Side-chain changes in a nanobody directed at a TIGR03067 domain-containing protein

The starting design was a nanobody (VHH) modelled against a TIGR03067 domain-containing protein from a Planctomycetales bacterium, with its CDR loops and part of its framework resting on the target's strands and adjoining loops. All structures and binding effects described here were computed estimates and would need experimental confirmation.

Target sequence: MLQGSWTLVSGEQDGVEIPAADLDEYHLTITGNRHLVQWAGAVLEGTHTIDESQTPIAIDSADSVGPFEGMSLKGIVELDGNQLNICFAAPGQPRPTEFTTRDNKATVLHRWKRQDQ

Starting nanobody sequence: QVQLQESGGGLVEAGGSLRLSCLGSGLFSDLVIVGWFRQAPGKEREFVASIILRDGTTNYADSVKGRFTISRDNAKNTVYLQMSSLKPEDTAVYYCAGRDSLYRKVWGQGTQVTVSS

Computed backbone of the complex, before any changes:
Amino acid sequence: MLQGSWTLVSGEQDGVEIPAADLDEYHLTITGNRHLVQWAGAVLEGTHTIDESQTPIAIDSADSVGPFEGMSLKGIVELDGNQLNICFAAPGQPRPTEFTTRDNKATVLHRWKRQDQ
Amino acid sequence: QVQLQESGGGLVEAGGSLRLSCLGSGLFSDLVIVGWFRQAPGKEREFVASIILRDGTTNYADSVKGRFTISRDNAKNTVYLQMSSLKPEDTAVYYCAGRDSLYRKVWGQGTQVTVSS
Repeated sequence: MLQGSWTLVSGEQDGVEIPAADLDEYHLTITGNRHLVQWAGAVLEGTHTIDESQTPIAIDSADSVGPFEGMSLKGIVELDGNQLNICFAAPGQPRPTEFTTRDNKATVLHRWKRQDQ
Repeated sequence: QVQLQESGGGLVEAGGSLRLSCLGSGLFSDLVIVGWFRQAPGKEREFVASIILRDGTTNYADSVKGRFTISRDNAKNTVYLQMSSLKPEDTAVYYCAGRDSLYRKVWGQGTQVTVSS
């Protein structure tokens, strides 16, 4: 169940930890197959599809209102209680198989905590 | 590999104007959004302005609205911050930062703006 509002609590990109200052401005809202990401005063909308038949669960994400029309990001997702972990590879790269960026270039890992209403 | 380089900082009298540039190299076309941030000594880094590169949508912090204008020139891989009616409290190191389609963050090194009374 990915639905809800999420606050970024940690992450890494290309094997490097995301600075704490960047986490405070990064919010994710998921409604059905649509998502909204807030950063720097902007709201960035996208859509995604989930394939639960895969292990880890696969997610494909596309930015429906951003500048990269038609781009699809291949990723994996896991939900552990109120924690949502999502790992994406850059366009043109294979889907990640583990929730880490340490051995993978051009990947991002975000760890989200469900926001109380 | 995206790299961002700020320029245009300097010393300016209160009430004056200054234009900052954020020049991108490498994968600049992969950026979704570019923002300007600033940090004064002893203060937390704060959001100033942002622009979505594809459609030009802008956002501003309340403290600069009406005085600062963010713009882009995608052909030159450059985002500008036009600052007018400058005040001593605008004194800070100004950073540009961007996020790509994976929302990976890239920072510049910063440029000092000093507004004298």

Residues were numbered sequentially along each chain, without an antibody numbering scheme. The binder's CDR3 reached from target Q13, D14 and D22 across Y26 and W39 to a hydrophobic patch around L73 and V108. CDR2 lay over target A40, G41 and L44, and CDR1 met W39 and P67. Each variant was compared with the template, meaning the best design up to that point.

The first variant, L102M, altered a CDR3 leucine that lay against target L73, F88, A89, A90 and V108. Predicted binding after this change deteriorated sharply. No reliable binding arrangement emerged, so the cause could only be inferred: methionine is also hydrophobic, but its longer, flexible chain may have filled the patch less snugly.

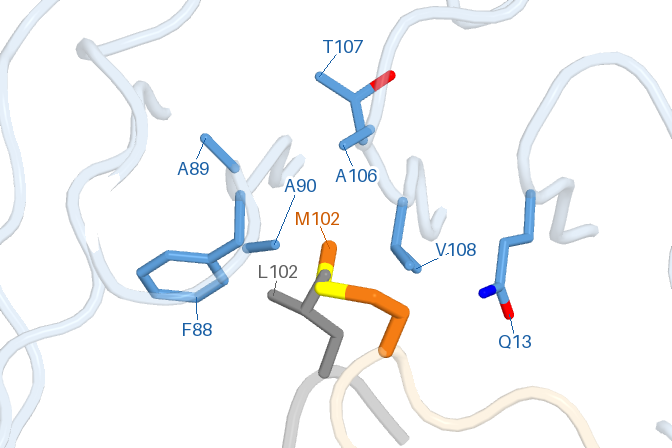
L102M, with the old side chain in gray, the new one in orange and target residues, including F88, A90 and V108, in blue. These views use one predicted model apiece and draw its polar contacts as dashes; the discussion ignores those that don't recur across predictions.

L102I replaced the same leucine with its isomer, which branches closer to the backbone. The predicted affinity rose, and this variant became the template. Isoleucine kept the leucine's partners and added target T107, while binder I52 reached target V65 and binder S101 reached target P91. Since size and hydrophobicity were essentially unchanged, the gain probably came from shape.

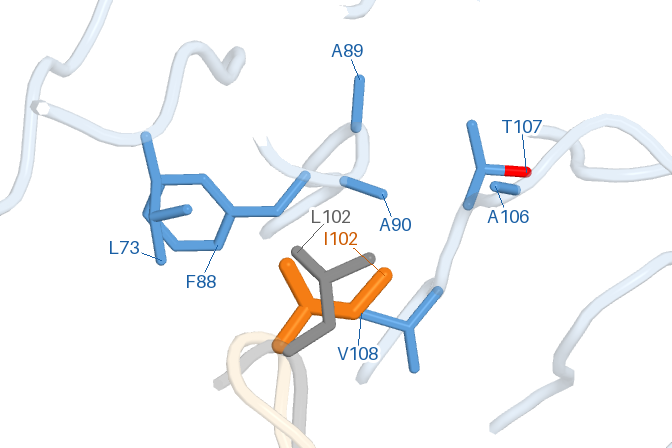
L102I beside target L73, F88, A89, A90, T107 and V108.

G35D put an acidic side chain on a CDR1 glycine that only grazed target W39. The change greatly weakened the modelled interaction, and the complex could not be placed with confidence. Glycine probably left room for the tryptophan, whereas aspartate would have crowded the ring and partly buried a charge.

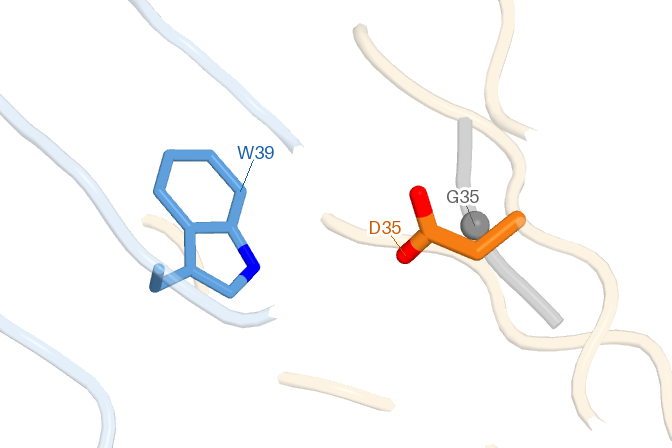
G35D near target W39.

R99L exchanged a CDR3 arginine that rested on target Y26 and W39. With leucine in place, the target was predicted to be engaged better than by the template, and the change was carried forward alongside L102I. Leucine kept both aromatic partners. Binder Y103 gained a backbone hydrogen bond to target Y26 and contact with V37, and binder K105 also settled against Y26, although the contact with target P91 was lost. A compact nonpolar group apparently suited these rings and let the loop sit closer.

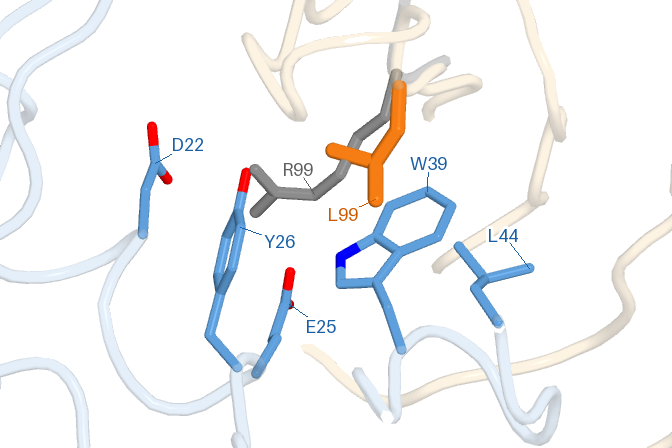
R99L with target Y26, W39 and L44.

D30S removed the charge from a CDR1 aspartate lying against target F68. With this change applied, binding was expected to be maintained, and the template stood. Serine still met F68, suggesting that the contact needed no carboxylate. Elsewhere, a salt bridge between binder K105 and target E25 disappeared at no evident cost.

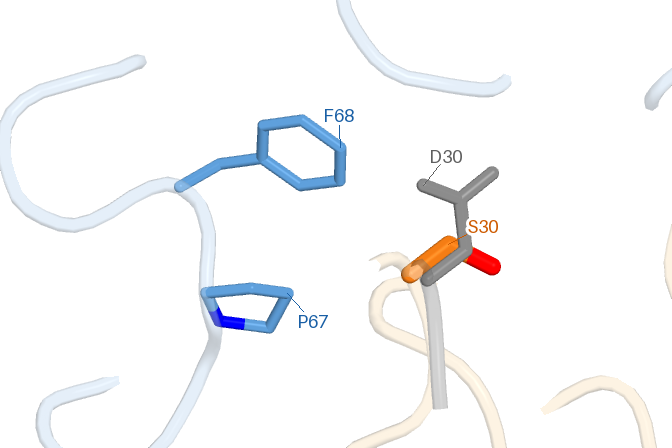
D30S beside target P67 and F68.

D30E instead lengthened that aspartate beside target F68 and kept its charge. Predicted binding remained comparable, so the change was not adopted. Glutamate also touched F68, and the two variants together implied that this site cared little about modest differences in length or charge.

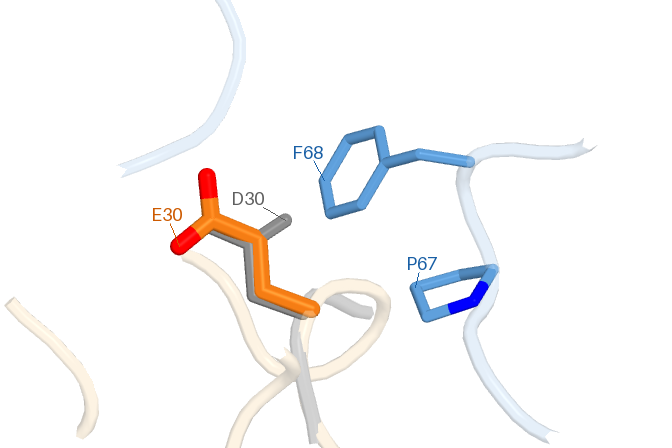
D30E beside target P67 and F68.

V32I added a methyl group to a CDR1 valine that, in the template, contacted target L44, V65 and G66. The computed affinity held steady, and valine was retained. Isoleucine met the same residues, so the extra carbon seemed to be accommodated without finding anything new.

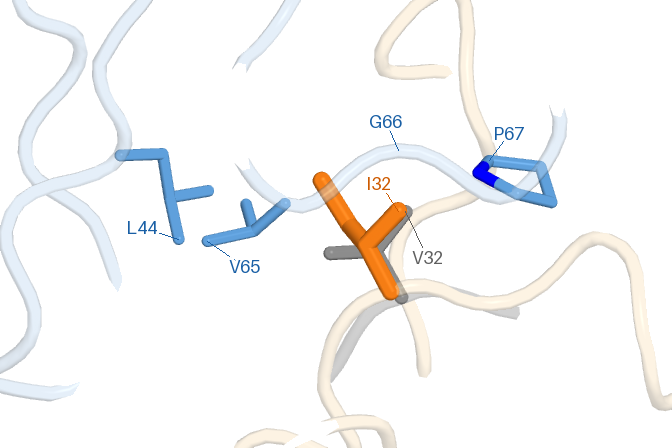
V32I with target L44, V65, G66 and P67.

K105P replaced a CDR3 lysine whose backbone was hydrogen-bonded to target Q13. The lysine also bonded to the backbone of target D22, formed a salt bridge with E25 and lay against Y26 and W39. The change severely weakened the predicted interaction, leaving no dependable model of the complex. Proline has no amide hydrogen and restricts the main chain, so it plausibly disrupted the pairing with Q13.

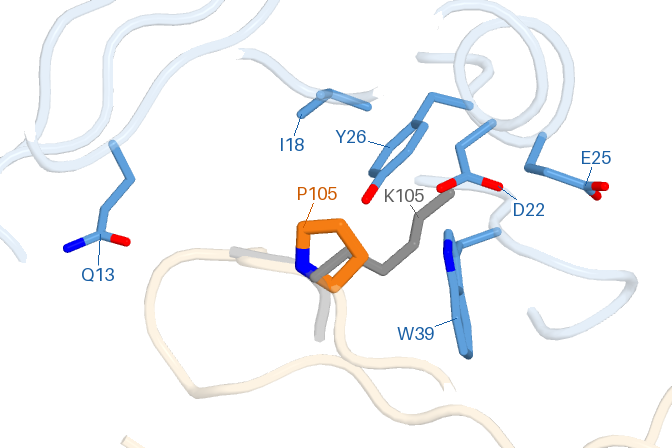
K105P among target Q13, D22, E25, Y26 and W39.

S50I altered a CDR2 serine that sat against target A40 and hydrogen-bonded to its backbone. With isoleucine in place, the target was engaged far worse in the model. The new side chain contacted target A42 instead, the hydrogen bond was gone, and binder N59 lost target G41. New contacts elsewhere, including binder I33 with target L44, did not compensate. This turn of the target probably called for a small polar partner.

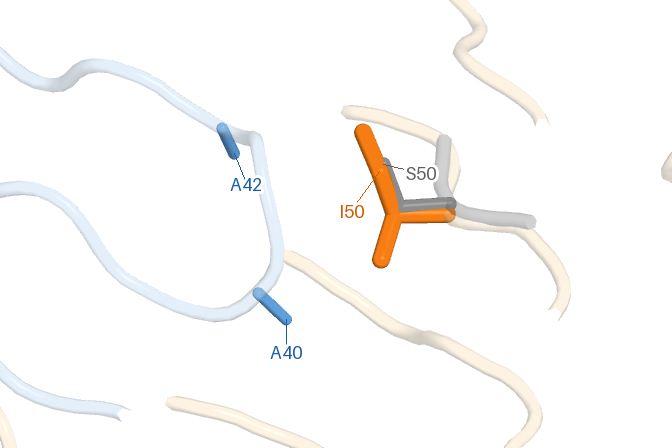
S50I beside target A40 and A42.

S29T enlarged a CDR1 serine that only brushed target P67. Binding was predicted to be maintained, and the template was unchanged. Threonine made equally slight contact, as might be expected at the rim of an interface.

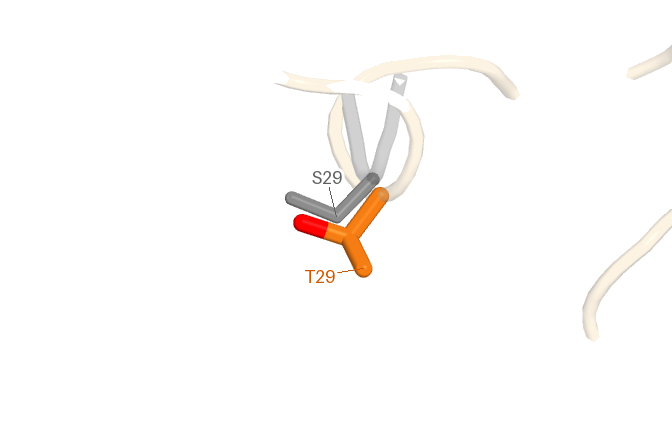
S29T, with no target residue close enough to be drawn.

I102W introduced a large aromatic group where isoleucine contacted target L73, F88, A89, A90, T107 and V108. Predicted binding deteriorated. Tryptophan reached target P91 and A106 but lost F88, binder R104 no longer packed against target D14, and binder E44 came close to the like-charged target D24. The ring probably displaced the binder somewhat. Taken with methionine and leucine, this suggested that the patch rewarded a compact, branched shape over greater reach.

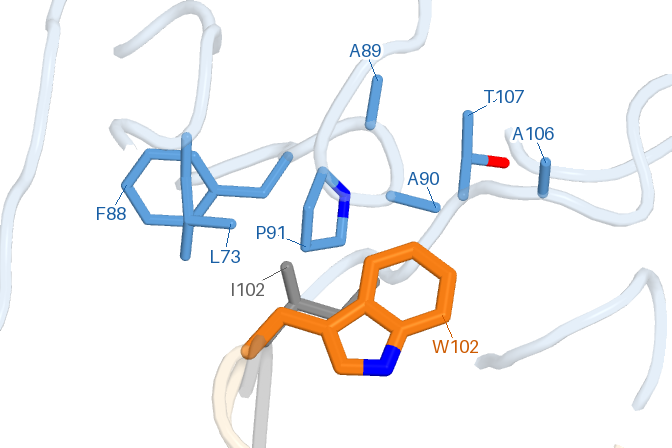
I102W with target L73, F88, A90, P91, A106 and T107.

I52W placed tryptophan at a CDR2 isoleucine that leaned on target L44. The predicted affinity fell. The ring kept L44 and extended to target A42 and P67, but binder D30 lost target F68 and binder I102 lost target F88. The added bulk may have shifted the other loops, though these contacts did not establish the cause.

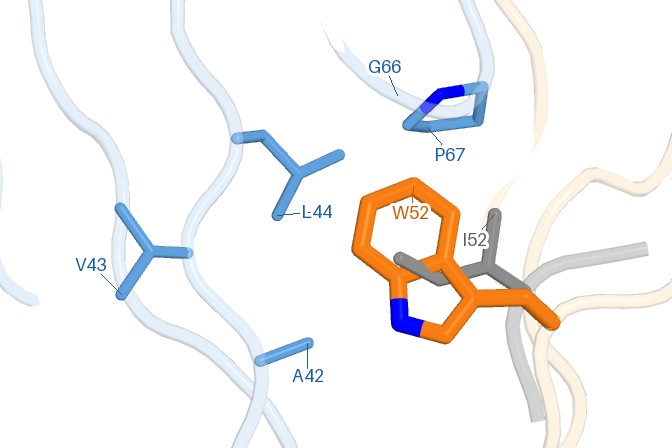
I52W with target A42, L44 and P67.

S101T modified a CDR3 serine that touched target F68. The change left the modelled interaction much as it was and was not kept. Threonine retained F68 and added target P67, a contact apparently too minor to matter.

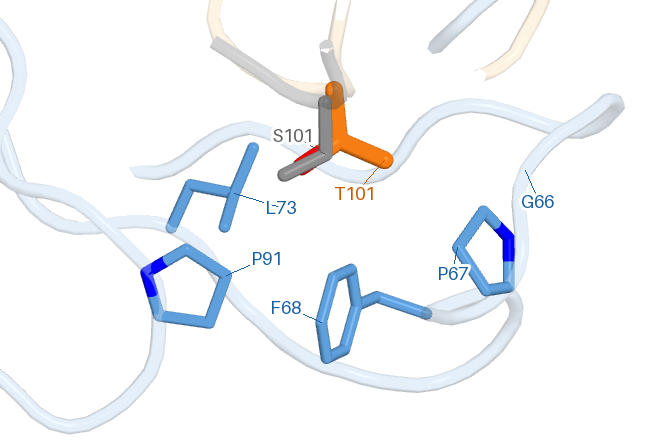
S101T beside target P67 and F68.

R54L replaced a CDR2 arginine that hydrogen-bonded to the backbone of target G66 and formed a salt bridge with E69. With leucine in place, the target was predicted to be engaged about as well as by the template, which was retained. Leucine lost both interactions and merely skimmed target S64, and binder D30 lost target F68. The arginine's bonds probably contributed little, as is common where water competes for polar groups.

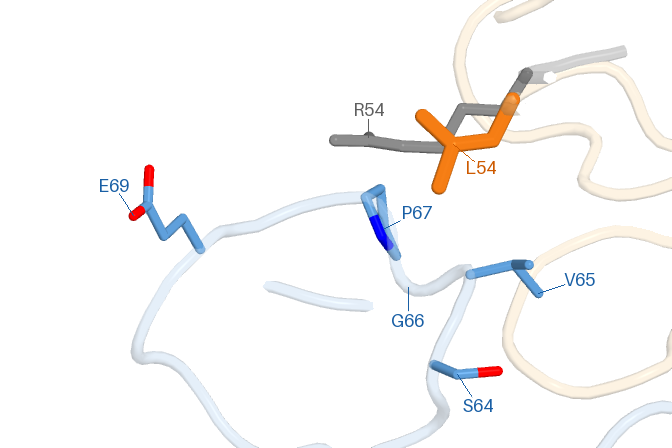
R54L with target S64, G66 and E69.

K105N shortened and neutralized the CDR3 lysine that contacted target Q13, D22, E25, Y26 and W39. With this change applied, predicted binding was greatly enhanced, and the variant became the template. Asparagine kept the backbone bond to Q13 and hydrogen-bonded to Y26, giving up the other contacts, including the salt bridge. Binder I33 gained target A42 and L44, and binder F37 moved from target W39 to A40, while contacts with target F68 and F88 were lost from binder D30 and I102, respectively. Unlike proline, asparagine preserved an ordinary backbone, and its short amide probably fitted beside Y26 better than a long, charged chain.

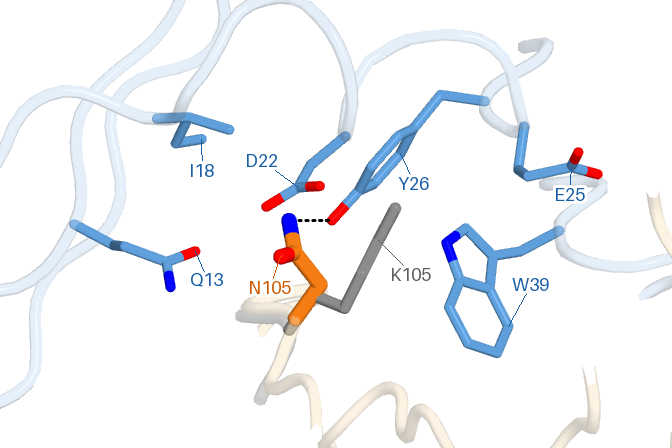
K105N among target Q13, D22, E25, Y26 and W39.

S50Y put an aromatic ring at the CDR2 serine that was hydrogen-bonded to the backbone of target A40. Predicted binding deteriorated markedly. Tyrosine lay on target G41 and A42 without making that bond, binder I33 and I52 lost target A42, and binder N59 lost target G41. Although tyrosine has a hydroxyl, it presumably sat too far out to replace the serine's, consistent with the need for a small polar residue suggested by S50I.

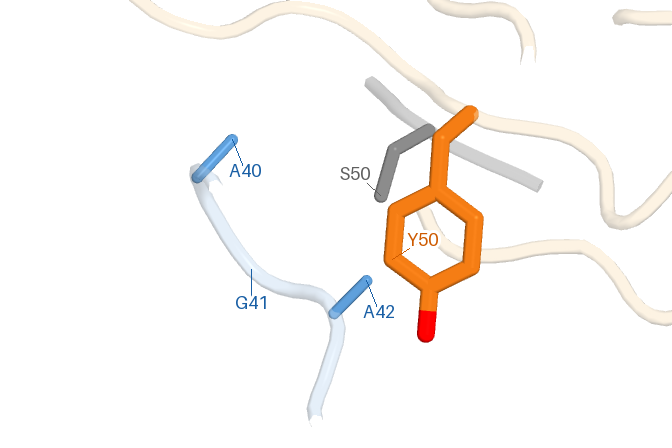
S50Y with target A40, G41 and A42.

D55T altered a CDR2 aspartate that had no persistent contact with the target. The computed affinity fell steeply. Threonine touched target E69, but the whole binder shifted, losing the bond from its S50 to target A40 and the salt bridge from its R45 to target D22. The contacts did not explain the shift, though the aspartate may have supported the shape of its own loop.

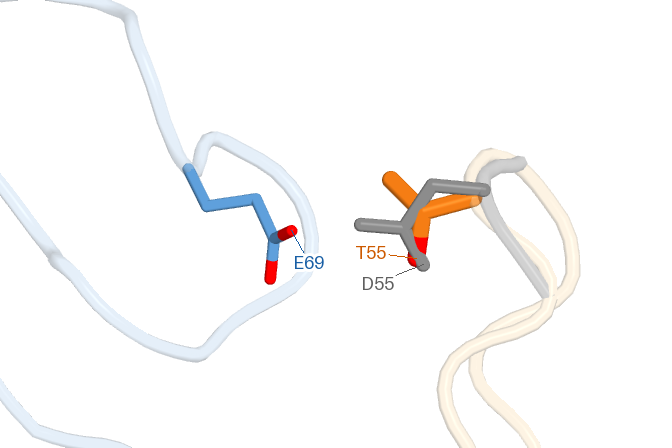
D55T near target E69, with the previous binder laid onto the new pose.

The best design overall was therefore R99L+L102I+K105N, with all three changes in CDR3. It was predicted to bind far better than the starting design, and its interface was modelled with confidence.

Final nanobody sequence: QVQLQESGGGLVEAGGSLRLSCLGSGLFSDLVIVGWFRQAPGKEREFVASIILRDGTTNYADSVKGRFTISRDNAKNTVYLQMSSLKPEDTAVYYCAGLDSIYRNVWGQGTQVTVSS

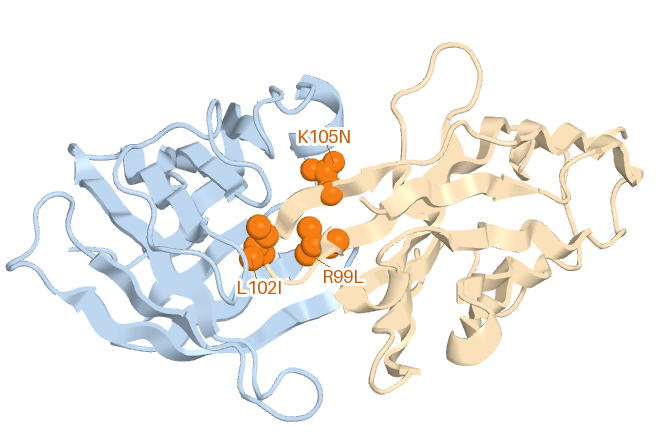
The final complex, with the target in pale blue, the binder in pale orange and the side chains that differ from the start as orange spheres.

For this target, the predictions favored an interface carried by closely fitting CDR3 residues: isoleucine at binder position 102 against the target's L73, A89, A90, T107 and V108, leucine at 99 against Y26 and W39, and asparagine at 105, bonding to Y26 and through its backbone to Q13. They also favored keeping binder S50 for its bond to target A40, G35 beside target W39, and D55 despite its lack of steady contact. Binder positions 29, 30, 32, 54 and 101 tolerated the changes tried, and the salt bridges to target E25 and E69 appeared dispensable. The changes to avoid, on these predictions, were methionine or tryptophan at 102, proline at 105, aspartate at 35, threonine at 55, and bulky side chains at 50 and 52.